# Mutating a minibinder against the GTPase Era

The target is the bacterial GTPase Era: MDEFRSGFVALVGRPNTGKSTLLNSLVGEKIAITSTRPQTTRRAIRGIVNRANGQVILVDTPGIHKPKTLLGERLNALVAQTYSEVDLIICCLPADEEIGPGDKRIISEITAGSIPLIAVVTKSDRVAPPTLMEKLASVGNLAPWKEIIPVSAKKDINCEKLLELLIANLPEGPALYPEDYISEESEHDIYSELIREAALELLNEELPHSLMVTIEEVTTGEDGKTPVIYGKIFLERDSQKKILLGKSGERIKEIGTKARLAIEAYRGERVFLKLHVGVESEWQRNPRALEKFGF

The starting design is a 79-residue minibinder: MSKEEYVEKVIEKLKEELDLSEEEIKEARDFFEAVYEGYSSDQALNFPNDKNGGDILIKIAKMKKEKLEEFIKFIKELK

Backbone model:
Amino acid sequence: MDEFRSGFVALVGRPNTGKSTLLNSLVGEKIAITSTRPQTTRRAIRGIVNRANGQVILVDTPGIHKPKTLLGERLNALVAQTYSEVDLIICCLPADEEIGPGDKRIISEITAGSIPLIAVVTKSDRVAPPTLMEKLASVGNLAPWKEIIPVSAKKDINCEKLLELLIANLPEGPALYPEDYISEESEHDIYSELIREAALELLNEELPHSLMVTIEEVTTGEDGKTPVIYGKIFLERDSQKKILLGKSGERIKEIGTKARLAIEAYRGERVFLKLHVGVESEWQRNPRALEKFGF
Amino acid sequence: MSKEEYVEKVIEKLKEELDLSEEEIKEARDFFEAVYEGYSSDQALNFPNDKNGGDILIKIAKMKKEKLEEFIKFIKELK
């Protein structure tokens, strides 16, 4: 029996290289958040894939800050290691586009480190096989890739083979997370982003990037079964608060309904969503406020 | 040239460069049958999921650059 392998894998690549679609395909029913949030976040776990012989923890960036909750508990049961960097980087390069300056910059950055690299040629279904082979050759010349694999998330081409390759290139060790793990911090980030997206979709031109959402708690309703999610929306100015609330509170009700439906789709069950609105002056330039919001 | 002749010549060329298992040879046959059909019909993206070339494409991608370029030229000119 092969030893169990586990570790962190970062997905990198230019926008629109099929990175999010690939992540969703690998994770399955769990949905990756594809928001336009800032590129660097301490809570970067996008999904966990479990197989009989391994566990792959997918993250957005090569540098991660380990979550303190469940991961901290698992470290007591694992070989003591500091996870300041991922174990493996996969670089997404679309088969139907030429290698551009953005791709070369990303490749130069990841090659400067010592983390093993895998090239994933995405959207492989969009080119004929001889063209695909030419693309594989050109990609092979860009970096010292440990592996190169063509995939298509839309057509389910080689996605399982990619997982096999990822596991084979991770260190031996036990699972770092339980099979059904979703960290409390990760869930709160998902809810916060769904609420933020609902607000921006309804009021895009009127709300600034300064809008921030936190989840205060998740409880159980009076029926003992239905979750109640308490969220708080922070703005920098009272004038922005009026825009968010709308006349007679109508806009916050629309935002709440849209966000609740998105959260219900994510969880697969009914929830109650309670939103409050507050003002935190100049939070984007305030280190204490940034820390409070998880930056 | 027939599909069967094309595929056998391509497999023989691959064996010169790669160690292939029986299963990998079967994958290669399936994949290069699809390549032959694409060359014959001018159809782009005529690449069925069940003939995606899995392990064989991974091995081909790891060939040395010069050998891979020679192989691509070989399969294009063979037709």
């Amino acid at each position: 029996m092969d030893e169990f392998r586990s570790g962190f894998v970062a997905l990198v690549g230019r926008p629109n290289t099929g990175k999010s679609t690939l992540l969703n395909s690998l994770v399955g029913e769990k949905i990756a958040i594809t928001s336009t949030r800032p590129q660097t976040t301490r809570r970067a776990i996008r999904g966990i894939v479990n197989r009989a012989n391994g566990q792959v923890i997918l993250v957005d960036t090569p540098g991660i800050h380990k979550p303190k909750t469940l991961l901290g508990e698992r470290l007591n049961a694992l070989v003591a290691q500091t996870y300041s960097e991922v174990d493996l980087i996969i670089c997404c390069l679309p088969a139907d586009e030429e290698i551009g300056p953005g791709d070369k910059r990303i490749i130069s950055e990841i090659t400067a480190g010592s983390i093993p690299l895998i090239a994933v040629v995405t959207k492989s279904d969009r080119v004929a096989p001889p063209t695909l082979m030419e693309k594989l050759a050109s990609v092979g010349n860009l970096a010292p890739w440990k592996e190169i694999i063509p995939v298509s998330a839309k057509k389910d081409i080689n996605c399982e083979k990619l997982l096999e390759l990822l596991i084979a290139n991770l260190p031996e060790g036990p699972a770092l997370y339980p099979e059904d793990y979703i960290s409390e911090e990760s869930e709160h980030d998902i809810y916060s982003e769904l609420i933020r997206e609902a607000a921006l979709e309804l009021l895009n031109e009127e709300l600034p990037h300064s809008l921030m959402v936190t989840i205060e708690e998740v409880t159980t309703g009076e029926d003992g079964k239905t979750p109640v999610i308490y969220g708080k929306i922070f703005l920098e100015r009272d004038s922005q608060k009026k825009i968010l609330l709308g006349k007679s509170g109508e806009r916050i009700k629309e935002i709440g309904t849209k966000a609740r439906l998105a959260i219900e789709a994510y969880r697969g069950e009914r929830v109650f969503l309670k939103l409050h609105v507050g003002v935190e002056s100049e939070w984007q330039r305030n280190p204490r406020a940034l820390e409070k919001f998880g930056f | 040239m027939s599909k069967e002749e094309y595929v056998e010549k391509v497999i023989e060329k691959l064996k010169e460069e790669l160690d292939l298992s029986e299963e990998e040879i079967k994958e290669a046959r399936d994949f290069f049958e699809a390549v032959y059909e694409g060359y014959s019909s001018d159809q782009a993206l005529n690449f069925p999921n069940d003939k995606n070339g899995g392990d064989i494409l991974i091995k081909i991608a790891k060939m040395k650059k010069e050998k891979l370029e020679e192989f691509i030229k070989f399969i294009k000119e063979l037709k």

The site on Era centres on a helix bearing Pro129, Pro130, Met133 and Glu134, and a strand running from Glu147 to Pro150. Beyond the strand come a loop carrying Lys155 and Ile157, and then Lys161. Throughout, residues numbered above 100 belong to Era, and the rest belong to the binder.

All structures and binding outcomes here are computed from models, not measured. Each round mutates the best design so far, called the parent.

## Round 1: leucine 45 to methionine

The binder's Leu45 rests against Era's Arg126 and Val127. Does a longer, more flexible methionine suit that spot?

The prediction is about even, so the parent stays. Met45 contacts Pro129 instead, apparently trading one patch of packing for another of similar value.

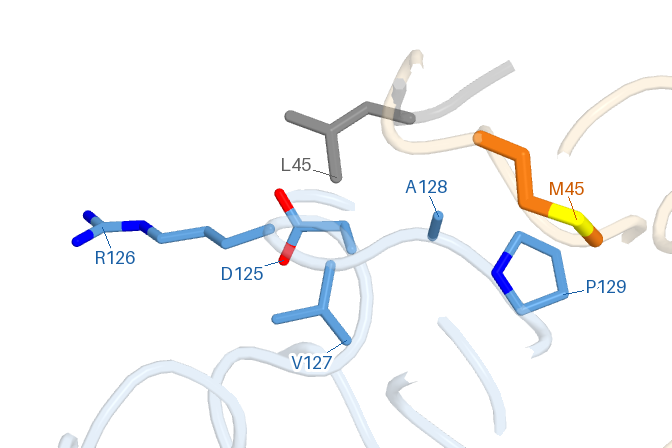
Leucine 45 to methionine near Era's Arg126, Val127 and Pro129, with the old side chain gray, the new one orange and target residues blue. In every panel, a dashed line is a polar contact in that particular model; the text follows the consensus of the predictions, so the two can differ.

## Round 2: asparagine 49 to alanine

Asn49, in a binder loop, only grazes Era's Lys155 and Ile157. What happens when it is trimmed to alanine?

By the model, binding is about as likely as before, and the mutation is not kept. Ala49 makes no lasting contact with Era, which suggests that the amide was adding little.

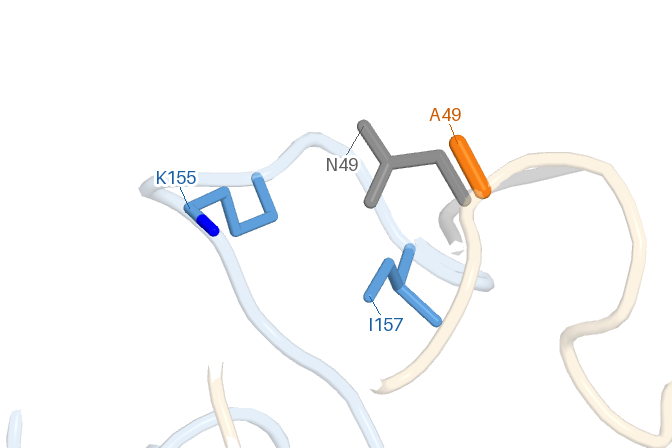
Asparagine 49 to alanine beside Era's Lys155 and Ile157.

## Round 3: lysine 62 to glutamine

Lys62, on binder helix 4, forms a salt bridge with Era's Glu147. How does uncharged glutamine compare?

It roughly ties with the parent in silico, and lysine stays. Gln62 merely brushes Glu147, and the binder shifts, gaining contacts through Ser41 and Leu45 while losing others. Either the salt bridge is dispensable or the new pose makes up for it.

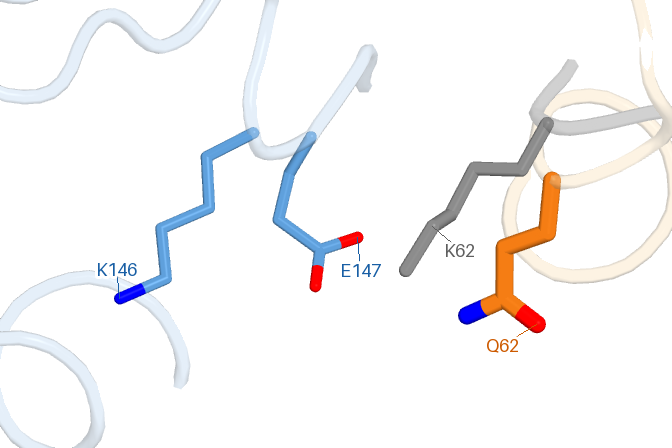
Lysine 62 to glutamine, with Era's Lys146 and Glu147.

## Round 4: isoleucine 58 to glutamate

Also on helix 4, Ile58 lies against Ile149 of Era's strand. What does glutamate do here?

The mutant comes out far behind in the prediction and is dropped. The model cannot place it reliably on Era. Most likely, replacing a hydrophobic contact with a carboxylate is costly, because the charge would have to shed water beside a nonpolar side chain.

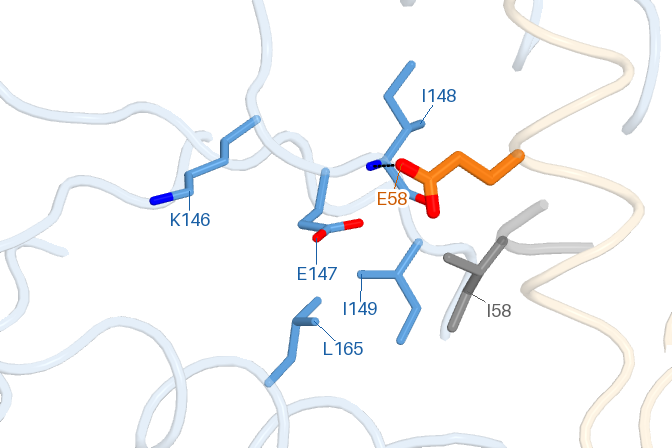
Isoleucine 58 to glutamate near Era's Glu147, Ile149 and Leu165.

## Round 5: asparagine 49 to serine

Would serine, small but still polar, change anything where Asn49 skims Era's Lys155 and Ile157?

The computed result hardly moves, and the parent is retained. Like alanine, serine finds no stable partner on Era, so shortening this side chain seems to matter little.

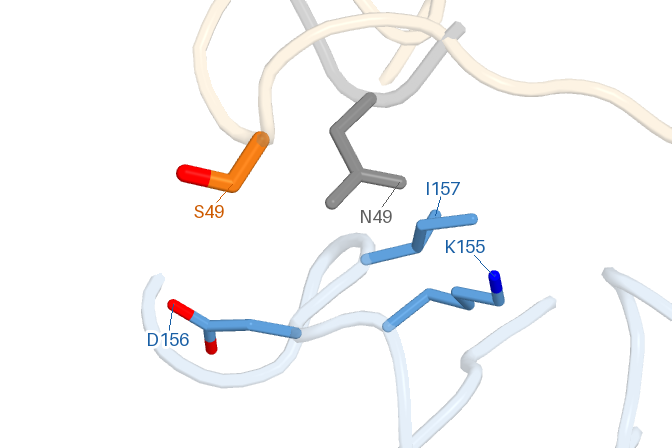
Asparagine 49 to serine alongside Era's Lys155, Asp156 and Ile157.

## Round 6: phenylalanine 71 to leucine

Phe71, on binder helix 5, is one of several side chains pressing on Era's Met133. What if its ring gives way to a smaller leucine?

This design outperforms the parent in silico and replaces it. Leu71 touches Met133 only lightly, and the binder settles differently. Ser41 now hydrogen bonds to the backbone of Era's Val127 and meets Pro129, while Leu45 reaches Ile157. In exchange, Phe31 leaves Pro129, Tyr39 leaves Pro130 and Phe47 leaves Ile157.

Less bulk may let the binder seat more comfortably. However, the same contacts changed in round 3 without a net gain, so the shift alone may not be the explanation.

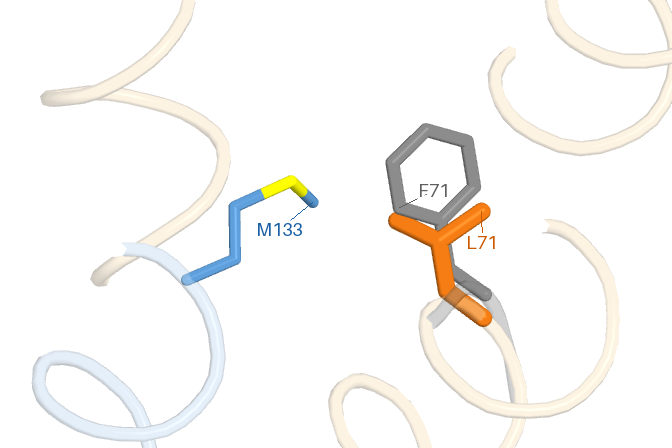
Phenylalanine 71 to leucine next to Era's Met133.

## Round 7: leucine 71 to glutamate and lysine 76 to alanine

Leu71 sits at the edge of Era's Met133, and Lys76, on the same helix, forms a salt bridge with Glu134. How does the binder fare with glutamate at 71 and alanine at 76?

It is far less likely to bind, by the model, and both mutations are discarded. No dependable pose emerges. A charge in the hydrophobic cluster and a lost salt bridge are both plausible causes, and this round cannot separate them.

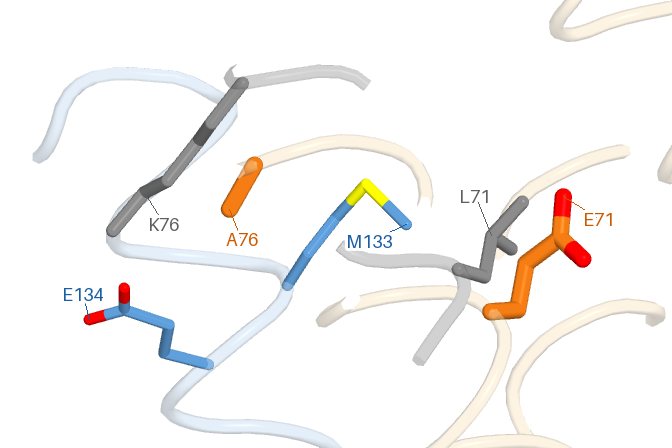
Leucine 71 to glutamate and lysine 76 to alanine, with Era's Met133 and Glu134.

## Round 8: serine 41 to aspartate

Ser41, on binder helix 3, hydrogen bonds to the backbone of Era's Val127 and touches Pro129. Can aspartate take over?

The mutant underperforms in silico, so serine remains. In a shifted pose, Asp41 contacts Val127 and hydrogen bonds to Thr131 and the Ala128 backbone. Phe31 and Ala44 also gain contacts, but Leu45 loses Ile157. The new hydrogen bonds may not repay that loss and the cost of partly burying a charge.

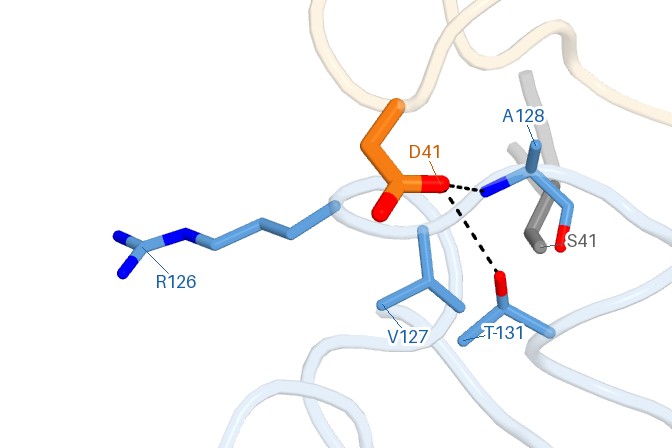
Serine 41 to aspartate near Era's Val127, Ala128 and Thr131, with the old binder laid onto the new pose.

## Round 9: glutamate 69 to aspartate

Glu69, on helix 5, has no regular partner on Era. Does shortening it to aspartate matter?

The prediction puts the mutant behind, and it is set aside. Its placement on Era is uncertain, so contacts offer no explanation. Aspartate is a poorer helix former than glutamate and might unsettle a helix that carries much of the interface.

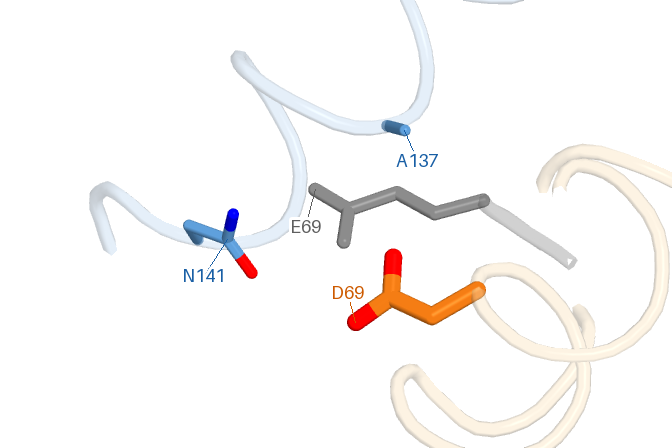
Glutamate 69 to aspartate, shown with Era's Ala137 and Asn141.

## Round 10: aspartate 42 to phenylalanine

Asp42, on helix 3, lies against Era's Asp125 and Ile157 and forms a salt bridge with Lys155. What does an aromatic ring do in its place?

By the model, binding becomes less likely, and the parent stands. Phe42 contacts Lys155 and Ile157, and Leu57 picks up Met133, but the salt bridge and the Asp125 contact are gone. The ring is probably a poor substitute for an acid beside Lys155.

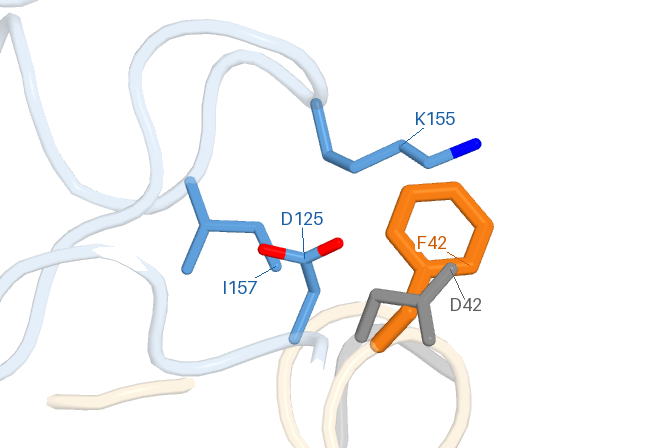
Aspartate 42 to phenylalanine among Era's Asp125, Lys155 and Ile157.

## Round 11: valine 35 to isoleucine and serine 41 to isoleucine

Val35, on helix 2, and Ser41 both touch Era's Pro129, and the serine also bonds to the Val127 backbone. What if both become isoleucine?

The pair comes out behind in the prediction, and neither is kept. Ile35 still meets Pro129. Ile41 contacts Asp125, Pro129 and Leu132 but has no hydroxyl for the hydrogen bond, and Leu45 again loses Ile157. The echo of round 8 points toward position 41, though position 35 may share the blame.

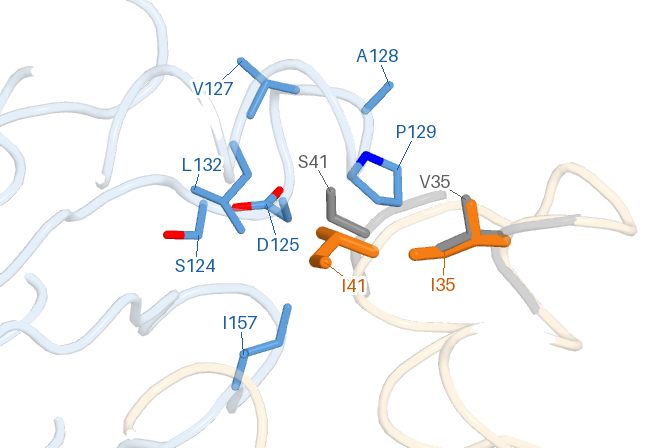
Valine 35 and serine 41 to isoleucine, near Era's Asp125, Val127, Pro129 and Leu132.

## Round 12: asparagine 46 to arginine

Asn46, on helix 3, makes only glancing contact with Era's Ile157. How does a long, positively charged arginine perform?

It outperforms asparagine in silico and joins the parent. Arg46 lies against Ile157 and hydrogen bonds to the backbone of Lys155. Reach is the likely advantage, since arginine offers a nonpolar stem for packing and hydrogen bond donors at its tip.

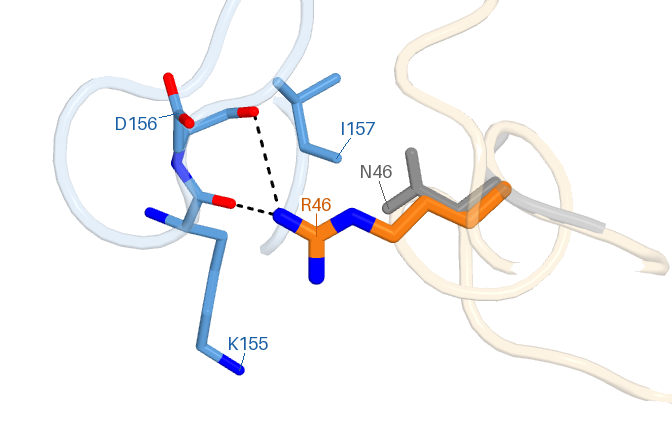
Asparagine 46 to arginine beside Era's Lys155, Asp156 and Ile157.

## Round 13: leucine 45 to methionine

In the current parent, Leu45 leans on Era's Ile157. What does methionine do in this setting?

The mutant is more likely to bind, by the model, and becomes the parent. Met45 keeps the same partner, and its flexible chain may simply fit Ile157 better. This mutation was neutral in round 1, before the pose shifted and Arg46 arrived, so its value appears to depend on its surroundings.

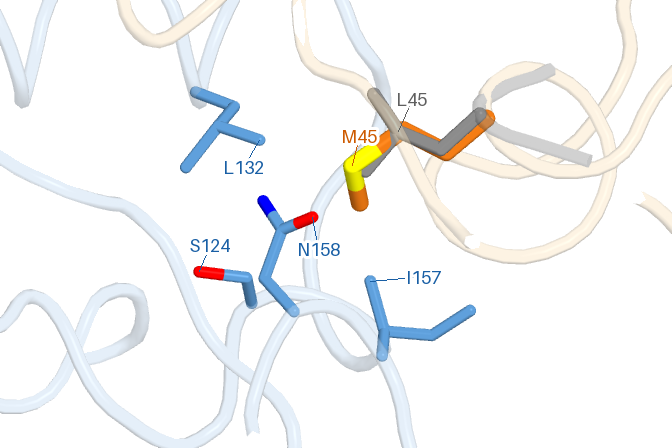
Leucine 45 to methionine, with Era's Ser124, Leu132, Ile157 and Asn158.

## Round 14: asparagine 49 to tyrosine

By now, Asn49 has no persistent contact with Era. What comes of putting a large tyrosine in this loop?

The design underperforms in silico, and asparagine stays. Tyr49 does not engage Era either, although Met45 gains contacts with Leu132 and Pro150. These changes do not explain the decline.

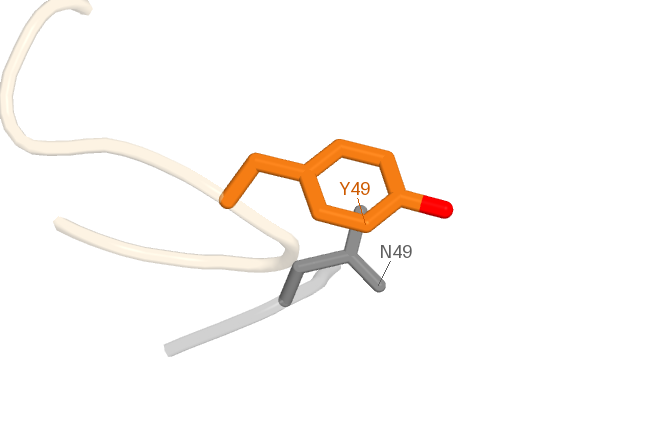
Asparagine 49 to tyrosine, with no Era residue close enough to draw.

## Round 15: lysine 79 to glutamine

Lys79, the binder's C-terminal residue, has no steady hold on Era. Does a switch to neutral glutamine register?

The mutant falls far behind in the prediction and is rejected. Gln79 also stays off the target, and the only new contact is between Met45 and Era's Leu132. Overall charge could play a part, but the contacts cannot account for so large a drop.

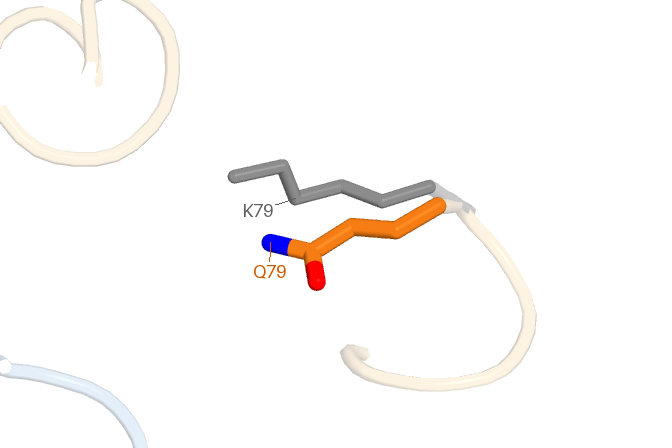
Lysine 79 to glutamine, with no Era residue near enough to show.

## Round 16: aspartate 42 to glutamate and isoleucine 75 to valine

Asp42 forms its salt bridge with Era's Lys155 and touches Asp125 and Ile157, while Ile75, on helix 5, just reaches Met133. What happens with a longer acid at 42 and a smaller valine at 75?

Together they come out ahead in the prediction, and both are kept. Glu42 contacts Lys155 and Ile157, without the salt bridge or the Asp125 contact, and Val75 nestles against Pro130 and Met133. Elsewhere, Asp55 gains packing with Lys161, Ala61 loses Leu136, and Arg46 gives up Ile157 and a hydrogen bond to the Asp156 backbone.

Valine may fit Era's helix more closely, or glutamate may ease repulsion from Asp125. Neither was tried alone, so neither can take the credit.

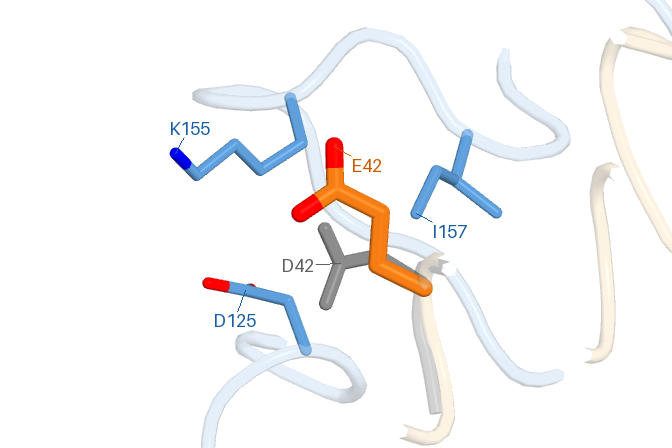
Aspartate 42 to glutamate near Era's Asp125, Lys155 and Ile157.

## The resulting design

The best design overall comes from round 16: MSKEEYVEKVIEKLKEELDLSEEEIKEARDFFEAVYEGYSSEQAMRFPNDKNGGDILIKIAKMKKEKLEELIKFVKELK

It carries Glu42, Met45, Arg46, Leu71 and Val75. It far outperforms the starting design in silico, and the model is confident in its interface.

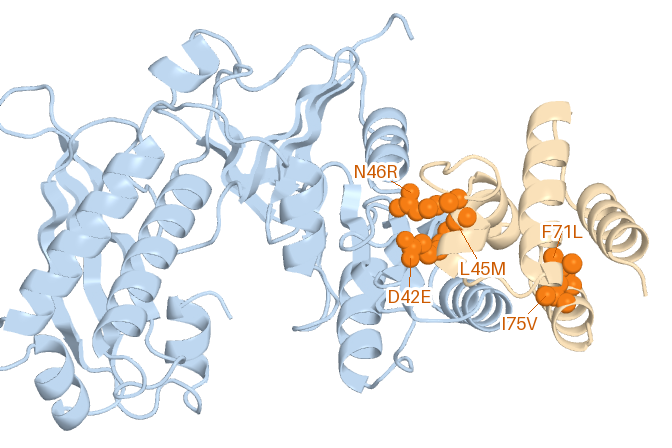
The final complex, with Era pale blue, the binder pale orange and the side chains that differ from the start as orange spheres.

## What Era wants from a binder

The predictions favor a hydrophobic centre. The binder's Phe32, Leu71, Ile72 and Val75 gather around Era's Met133, Val35 covers Pro129, and Leu57, Ile58 and Ala61 line the strand from Ile148 to Pro150. Moderate size can be enough, as leucine is preferred to phenylalanine at 71.

On helix 3, they favor a small serine at 41 to bond with the Val127 backbone, methionine at 45 against Ile157, and arginine at 46 to reach the Lys155 backbone. The preferred designs keep an acid at 42. Around the edge, Asp55, Lys62 and Lys76 pair with Era's Lys161, Glu147 and Glu134, although glutamine serves about as well at 62.

The model disfavors glutamate at 58, aspartate at 41 and phenylalanine at 42, as well as two combinations: Glu71 with Ala76, and Ile35 with Ile41. It also argues for care away from the interface, where Tyr49, Asp69 and Gln79 each lower predicted binding despite replacing residues with no stable contact on Era.